# Shaping a nanobody against a Thermobifida fusca monooxygenase

A tryptophan, set in a loop beside a valine, was the most distinctive residue of the site addressed on this monooxygenase from Thermobifida fusca. The binder was a nanobody. All structures and outcomes here were computed, and remain plausible but untested predictions.

Target sequence, possibly one domain of the enzyme: MGDDEEEYHGTVTAVFDETEVTVTAHLAGHFDPLSGEYRWTGRLVADPELDRLFRQGQRAVLLRTPEGYAGKGELVEVNVWGGYRVRGRGRPPFAVPELSAEEI

Starting nanobody: QVQLVESGGGLVQAGGSLRLSCAASGSTSGIVGRGWYRQAPGKQRDFLAVITHYGSTKYADSVKGRFTISRDNAKNTAYLQMNSLKVEDTAVYYCAAKFSYDLDDPYWGQGTQVTVSS

Structure prediction before any mutation:
Amino acid sequence: MGDDEEEYHGTVTAVFDETEVTVTAHLAGHFDPLSGEYRWTGRLVADPELDRLFRQGQRAVLLRTPEGYAGKGELVEVNVWGGYRVRGRGRPPFAVPELSAEEI
Amino acid sequence: QVQLVESGGGLVQAGGSLRLSCAASGSTSGIVGRGWYRQAPGKQRDFLAVITHYGSTKYADSVKGRFTISRDNAKNTAYLQMNSLKVEDTAVYYCAAKFSYDLDDPYWGQGTQVTVSS
């Protein structure tokens, strides 16, 4: 467990233009004092719809979690396992504890 | 717990073929990918091939066209067909499984030795 780092393991809804893809994700984030904003990153489990969308050039994505949080992100790359790396800035698609929020 | 057991390794002449098997048992319901890696003495463990739970495959350039990954979901088994083997293919071959709830390193088998002689 890293200092000031939050993690989310679970289901996300990845929202693209006119399509939503529900996948399992592992996300983590932290406050970046150099930029003055929260930063988060993660990996989405391999999914054939994500493959199709990525091959079509889609990169911008909104991630929503069942708890009602949402965060804007970007698909960056795919690993050999077919998992897509995602990253974002600002409010993440998961809860940031009140103490950690004061550090943002 | 999941167990991954490799088999099919051994000694083979250059130009020959081998088929490796990797049987998965135990808690397999979260597996979203199966893969093969190899490690020669004194070298890093190298990626060879992966197949996702929906059948998409990816290969290292060094083995593309010679090696084929496949799976049999009913037997919870992944395979690596290795053709046109070269002495440089000598290594310990590891099967791997990627779980949906764990996006870190894959889970590894114990490995099987493949030795290619000329």

Numbering runs sequentially along each chain, without an antibody scheme. Each candidate carried changes to the nanobody and was compared with the reference, the best design up to that point.

## Tyr54Phe

Tyr54, in CDR2, lay against the target's Ala46, Asp47 and Pro48 and hydrogen-bonded to its Asp51. Predicted binding by the Tyr54Phe variant trailed far behind that of the reference. No reliable pose emerged. Phenylalanine keeps the ring but lacks the hydroxyl, so losing the bond to Asp51 may have contributed.

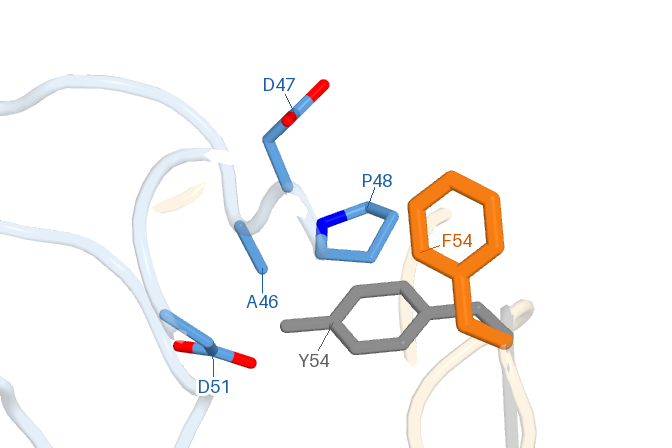
Tyr54Phe overlaid on the earlier pose near Ala46, Asp47, Pro48 and Asp51, with the old side chain gray, the new one orange and target residues blue. The close-ups each come from a single predicted structure, whose polar contacts are dashed; a bond that most other predictions lack is treated as absent in the text.

## Tyr54Phe + Asp104Leu

This candidate combined Tyr54Phe with a change at Asp104, a CDR3 residue that grazed the target's His26. The pair of substitutions was predicted to reduce affinity sharply. The pose was again uncertain. Leucine evidently offered no rescue, and its own effect could not be separated.

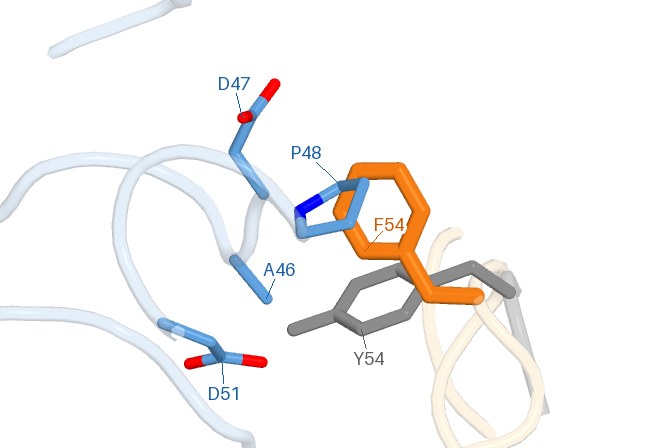
Tyr54Phe overlaid on the earlier pose, beside the target's Ala46, Asp47, Pro48 and Asp51.

## His53Tyr + Ser100Arg

His53, in CDR2, brushed the target's Ala46, while Ser100, in CDR3, brushed its Thr24 and Val45. In this variant, modelled recognition of the target was much poorer. Both side chains had grown, but without a dependable pose neither could be singled out.

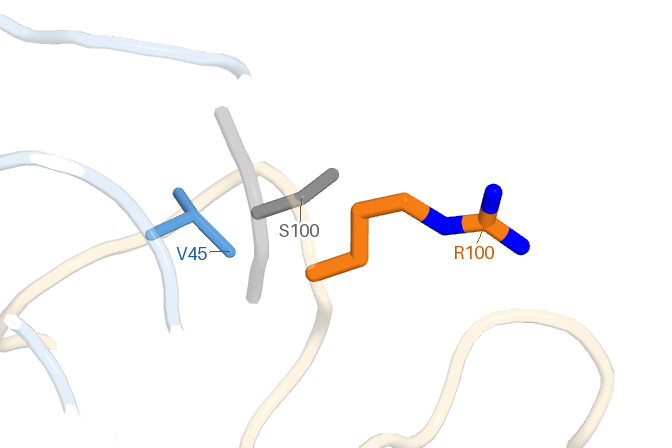
Ser100Arg beside the target's Val45.

## Leu103Ile

Leu103, in CDR3, packed against the target's Ala25, His26, Arg43 and Val45. For the Leu103Ile variant, the interface was predicted to bind worse. Isoleucine retained only His26, although the nanobody's His53 settled against the target's Ala46. Branching nearer the backbone probably kept the side chain from spreading across the same surface.

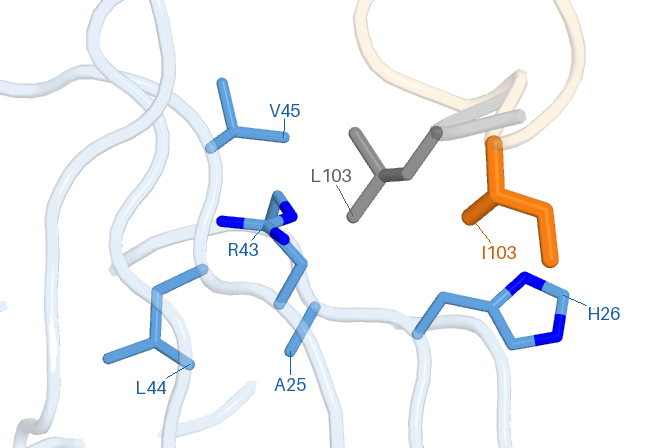
Leu103Ile with the target's Ala25, His26, Arg43, Leu44 and Val45.

## Gly35Leu + Tyr101His

Gly35, in CDR1, made slight contact with the target's Trp81, as did Tyr101, in CDR3, with its His9. Swapped into the reference, these changes severely impaired predicted binding. The model could not place the nanobody with confidence. Leucine may have crowded the tryptophan, but either change could have been responsible.

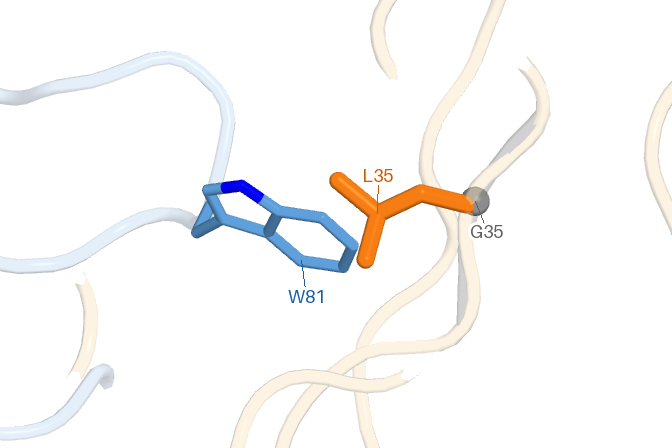
Gly35Leu overlaid on the earlier pose, next to the target's Trp81.

## Lys58Asn

Lys58, in CDR2, hydrogen-bonded to the backbone of the target's Asn79 and rested on its Val80. Predicted binding by the Lys58Asn variant surpassed that of the reference, and it became the new reference. Asparagine only grazed Val80, and the nanobody's Tyr54 lost its bond to the target's Asp51, so the contacts did not explain the gain. A shorter, less flexible side chain may have been easier to accommodate beside this loop.

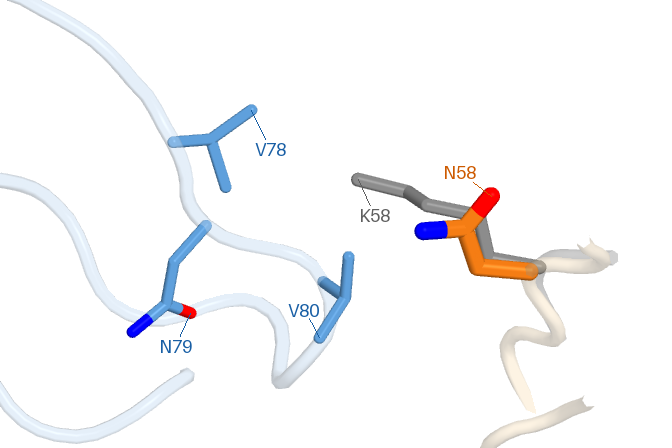
Lys58Asn near the target's Val78, Asn79 and Val80.

## Arg34Asn + Tyr54Pro

Arg34, in CDR1, lay at the edge of the target's Trp81, and Tyr54 still covered its Ala46, Asp47 and Pro48. Together the substitutions greatly reduced computed affinity. No trustworthy pose was found. Proline removed the aromatic ring and could have distorted CDR2, though the change at Arg34 may also have mattered.

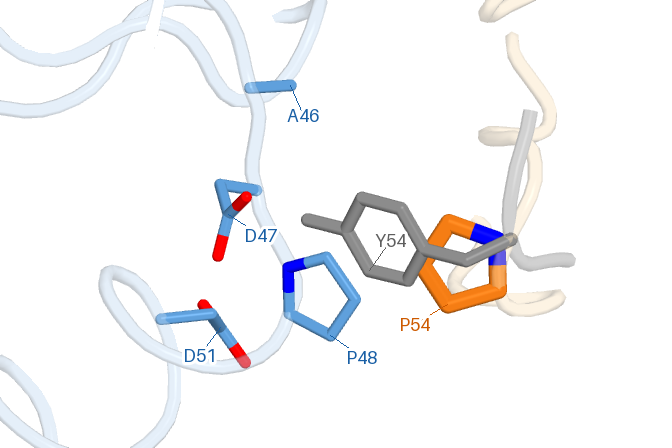
Tyr54Pro beside the target's Ala46, Asp47, Pro48 and Asp51.

## Thr52Leu + Ser100Arg

Thr52, in CDR2, only skimmed the target's Ala46 and Trp81, and Ser100 skimmed its His9, Thr24 and Val45. In this variant, predicted recognition was better, and both changes were carried forward.

Leu52 packed against Trp81 and Arg100 against Thr24 and Val45, while the nanobody's Leu103 gave up a contact with the target's Leu44. Leucine suits an indole face, and arginine's long aliphatic stem can lie along small side chains. Both plausibly filled gaps, but neither was tested alone.

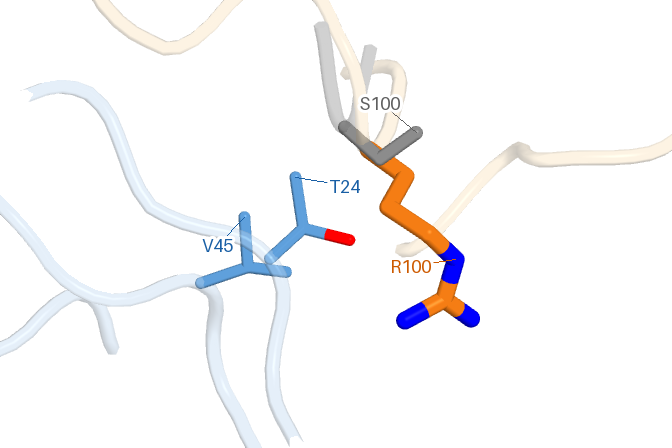
Ser100Arg with the target's Thr24 and Val45.

## Lys98Pro

Lys98, in CDR3, lay against the target's Trp81. For the Lys98Pro variant, the modelled interface bound worse.

Proline still touched Trp81. The nanobody's His53 gained a hydrogen bond to the target's Ala46 backbone, and its Asp104 gained a salt bridge to Arg43 and a hydrogen bond to Asn79. However, hydrogen bonds that the reference by then made, from its Tyr37 to the target's Trp81 and from its Asn58 to the Val80 backbone, disappeared, as did Arg100's packing on Val45. New polar contacts apparently could not offset a looser hold on the tryptophan loop.

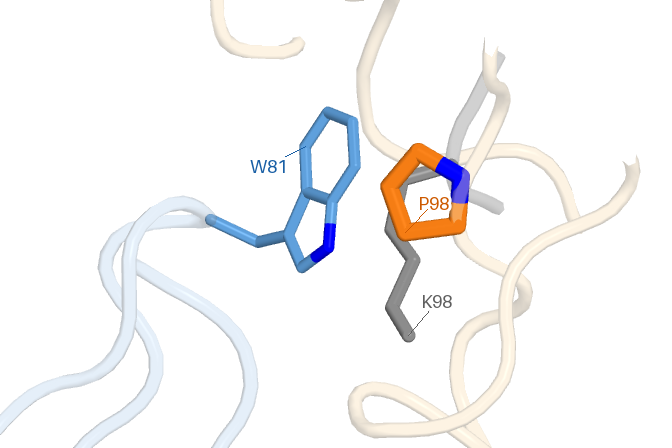
Lys98Pro against the target's Trp81.

## Ala96Ile

Ala96, at the base of CDR3, also packed against the target's Trp81. Introduced into the reference, Ala96Ile strongly impaired predicted binding. Isoleucine kept the contact, but the nanobody's Tyr37 lost its hydrogen bond to Trp81. The extra bulk probably nudged the indole out of position.

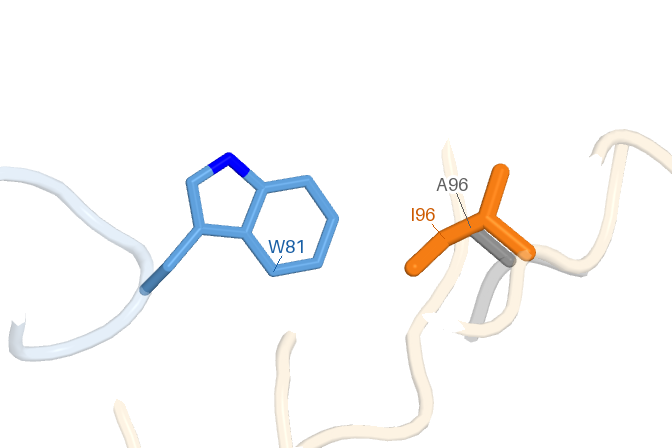
Ala96Ile against the target's Trp81.

## His53Tyr

His53 had only a glancing contact with the target's Ala46. Computed binding by the His53Tyr variant exceeded that of the reference, which it replaced. Tyrosine reached lightly across Ala46, Asp47 and Pro48, although the nanobody's Arg100 left the target's Val45. The longer aromatic side chain may have covered this patch more fully.

His53Tyr and Ser100Arg, unfavorable together in the starting design, now coexisted. Their effect seemingly depended on the presence of Leu52, Asn58 or both.

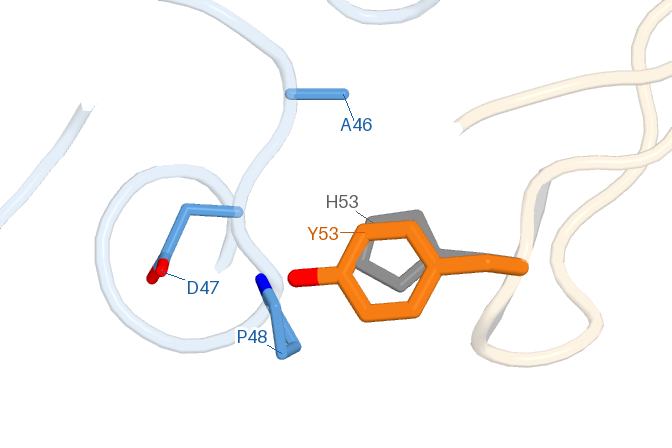
His53Tyr near the target's Ala46, Asp47 and Pro48.

## Asp102Asn

Asp102, in CDR3, hydrogen-bonded through its backbone to the target's His26. The Asp102Asn substitution was about neutral with respect to predicted affinity and was not kept. Asparagine merely brushed His26, while the nanobody's Arg100 returned to the target's Val45. These shifts may have balanced, and the negative charge appeared dispensable.

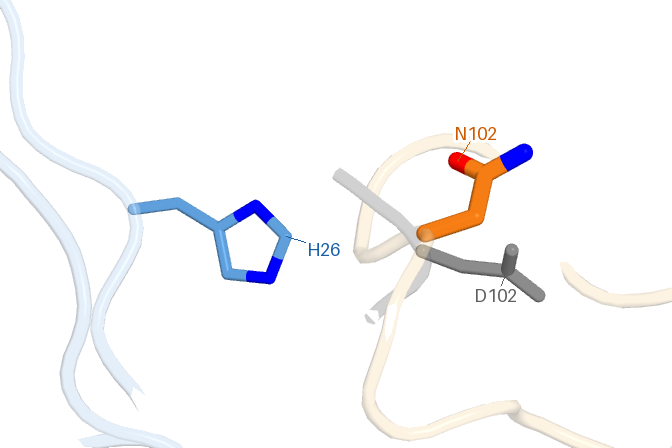
Asp102Asn beside the target's His26.

## Gly33Met + Tyr101Asn

Gly33, in CDR1, bordered the target's Trp81, and Tyr101 lightly touched its His26. In this variant, computed recognition was far poorer. The pose was too uncertain to interpret. Methionine might have crowded Trp81, or CDR3 might have needed the tyrosine for its shape.

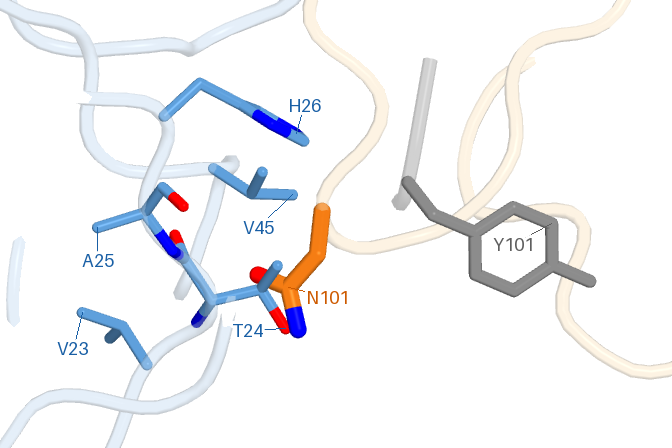
Tyr101Asn overlaid on the earlier pose, near the target's Val23, Thr24, Ala25, His26 and Val45.

## Tyr53Arg

Tyr53 lay loosely over the target's Ala46, Asp47 and Pro48. For the Tyr53Arg variant, the interface was expected to bind much worse. Despite the nearby aspartate, arginine found no stable partner. In CDR3, Arg100 lost its backbone hydrogen bond to the target's His26, and Leu103 traded the target's His9 for Arg43. This patch seemed to prefer a ring to a flexible positive charge.

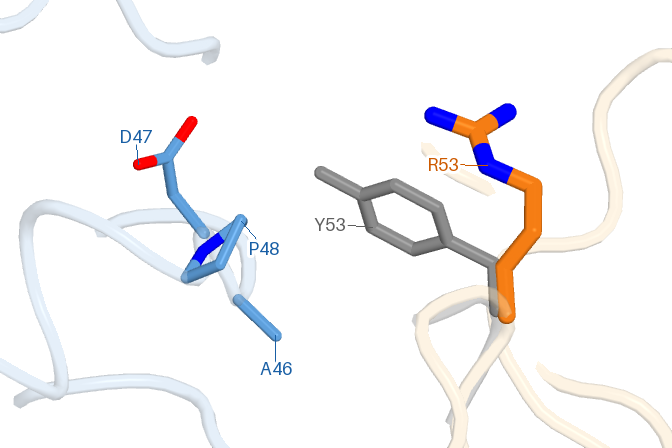
Tyr53Arg near the target's Ala46, Asp47 and Pro48.

## Lys98Ile

Lys98 still flanked the target's Trp81. Placed in the reference, Lys98Ile greatly weakened predicted binding.

Isoleucine touched Trp81, but the nanobody's Asn58 and Arg100 lost their hydrogen bonds to the target's Val80 and His26, respectively. Its Leu103 moved from the target's His9 to Arg43 and Val45, and its Tyr53 bonded to the Ala46 backbone. As with proline, touching Trp81 was not enough. Lysine's long, flexible chain or its charge probably helped seat the interface.

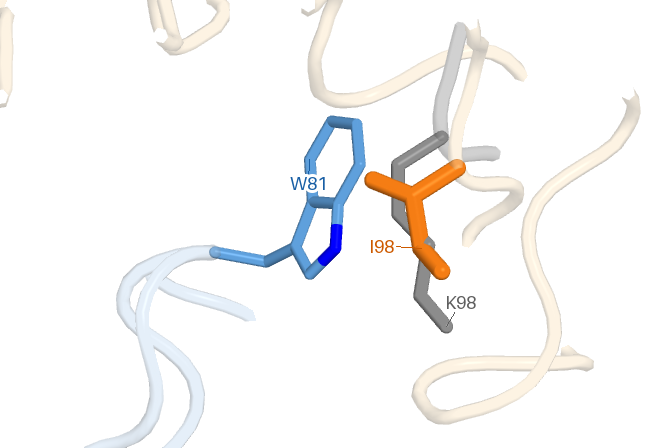
Lys98Ile against the target's Trp81.

## Tyr54Phe

In the current reference, Tyr54 packed against the target's Ala46, Asp47 and Pro48 without bonding to Asp51. Predicted binding by the Tyr54Phe variant fell short of that of the reference, though less drastically than in the starting design. Phenylalanine preserved the packing, leaving the loss unexplained by contacts. Both comparisons suggested that the hydroxyl suited this acidic neighborhood, even without a steady hydrogen bond.

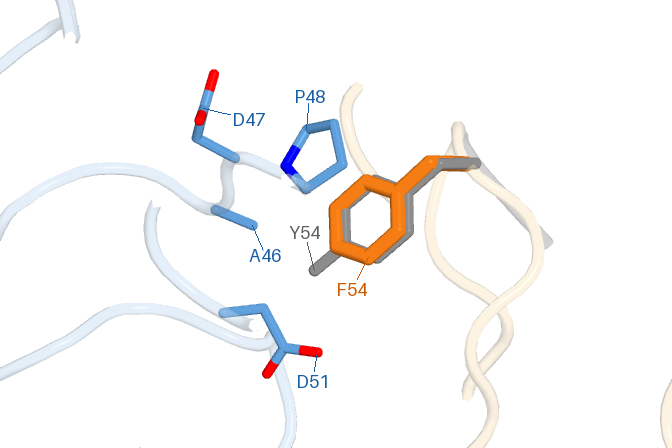
Tyr54Phe with the target's Ala46, Asp47, Pro48 and Asp51.

## Gly35Leu

Gly35, changed alone this time, sat just within reach of the target's Trp81. The Gly35Leu substitution reduced modelled affinity drastically. No credible pose remained. Leucine was thus sufficient for a large loss in this background, probably because it occupied space the indole needed.

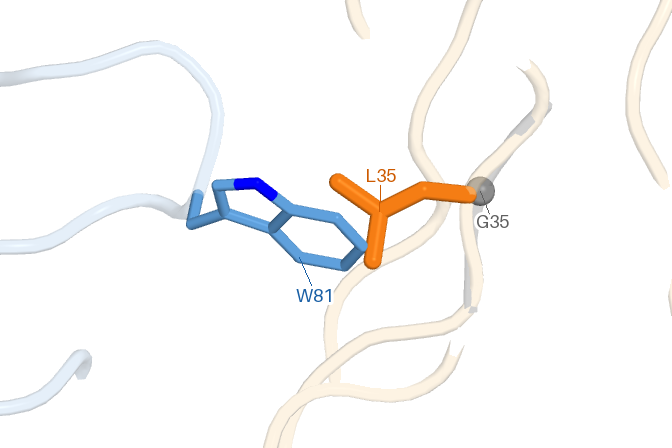
Gly35Leu overlaid on the earlier pose, beside the target's Trp81.

## Leu103Phe

Leu103 now packed against the target's His9 and His26. In the Leu103Phe variant, predicted recognition was essentially intact, and the reference was retained. Phenylalanine kept His26 and exchanged His9 for Arg43. The nanobody's Arg100 regained the target's Val45 but lost its backbone bond to His26. The position seemed to accept a larger hydrophobic group more readily than isoleucine's branching near the backbone.

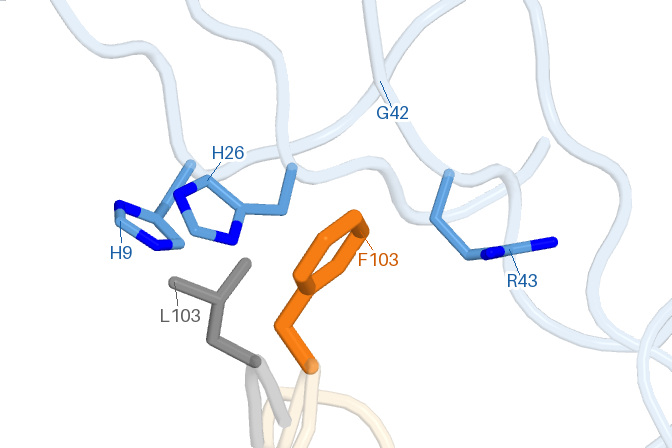
Leu103Phe with the target's His9, His26, Gly42 and Arg43.

## Thr52Leu + His53Tyr + Lys58Asn + Ser100Arg

The best design carried these four changes. It was predicted to bind far better than the starting nanobody, and its interface was modelled with confidence.

Final nanobody: QVQLVESGGGLVQAGGSLRLSCAASGSTSGIVGRGWYRQAPGKQRDFLAVILYYGSTNYADSVKGRFTISRDNAKNTAYLQMNSLKVEDTAVYYCAAKFRYDLDDPYWGQGTQVTVSS

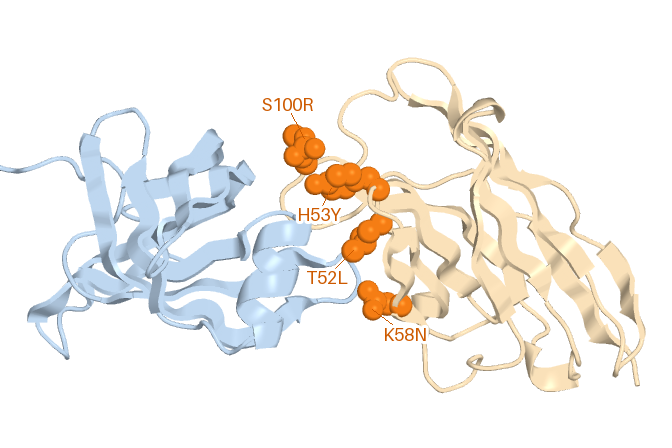
The final complex, with the target pale blue, the nanobody pale orange and side chains that differ from the start as orange spheres.

## What the target wanted from a binder

Above all, the predictions favored a fitted pocket for the target's Trp81. The nanobody lined it with Val50, Leu52, Ala96, the stem of Lys98 and Pro106, while framework Tyr37 supplied packing and a hydrogen bond. Next door, the target's Val80 took packing from the nanobody's Phe47 and a backbone hydrogen bond from its short, polar Asn58.

Over the target's Ala46, Asp47 and Pro48, the predictions favored tyrosine at nanobody positions 53 and 54. The target's Val45 was covered by the nanobody's Val32. Along the strands bearing the target's His9, Thr24 and His26, the favored CDR3 offered the long side chain of Arg100, backbone hydrogen bonds from positions 100 and 102, and leucine or phenylalanine at 103.

The predictions argued against added bulk at nanobody positions 35 and 96, proline or isoleucine at 98, isoleucine at 103, arginine at 53 and removal of the Tyr54 hydroxyl. Added contacts elsewhere did not make up for a disturbed fit around the tryptophan loop.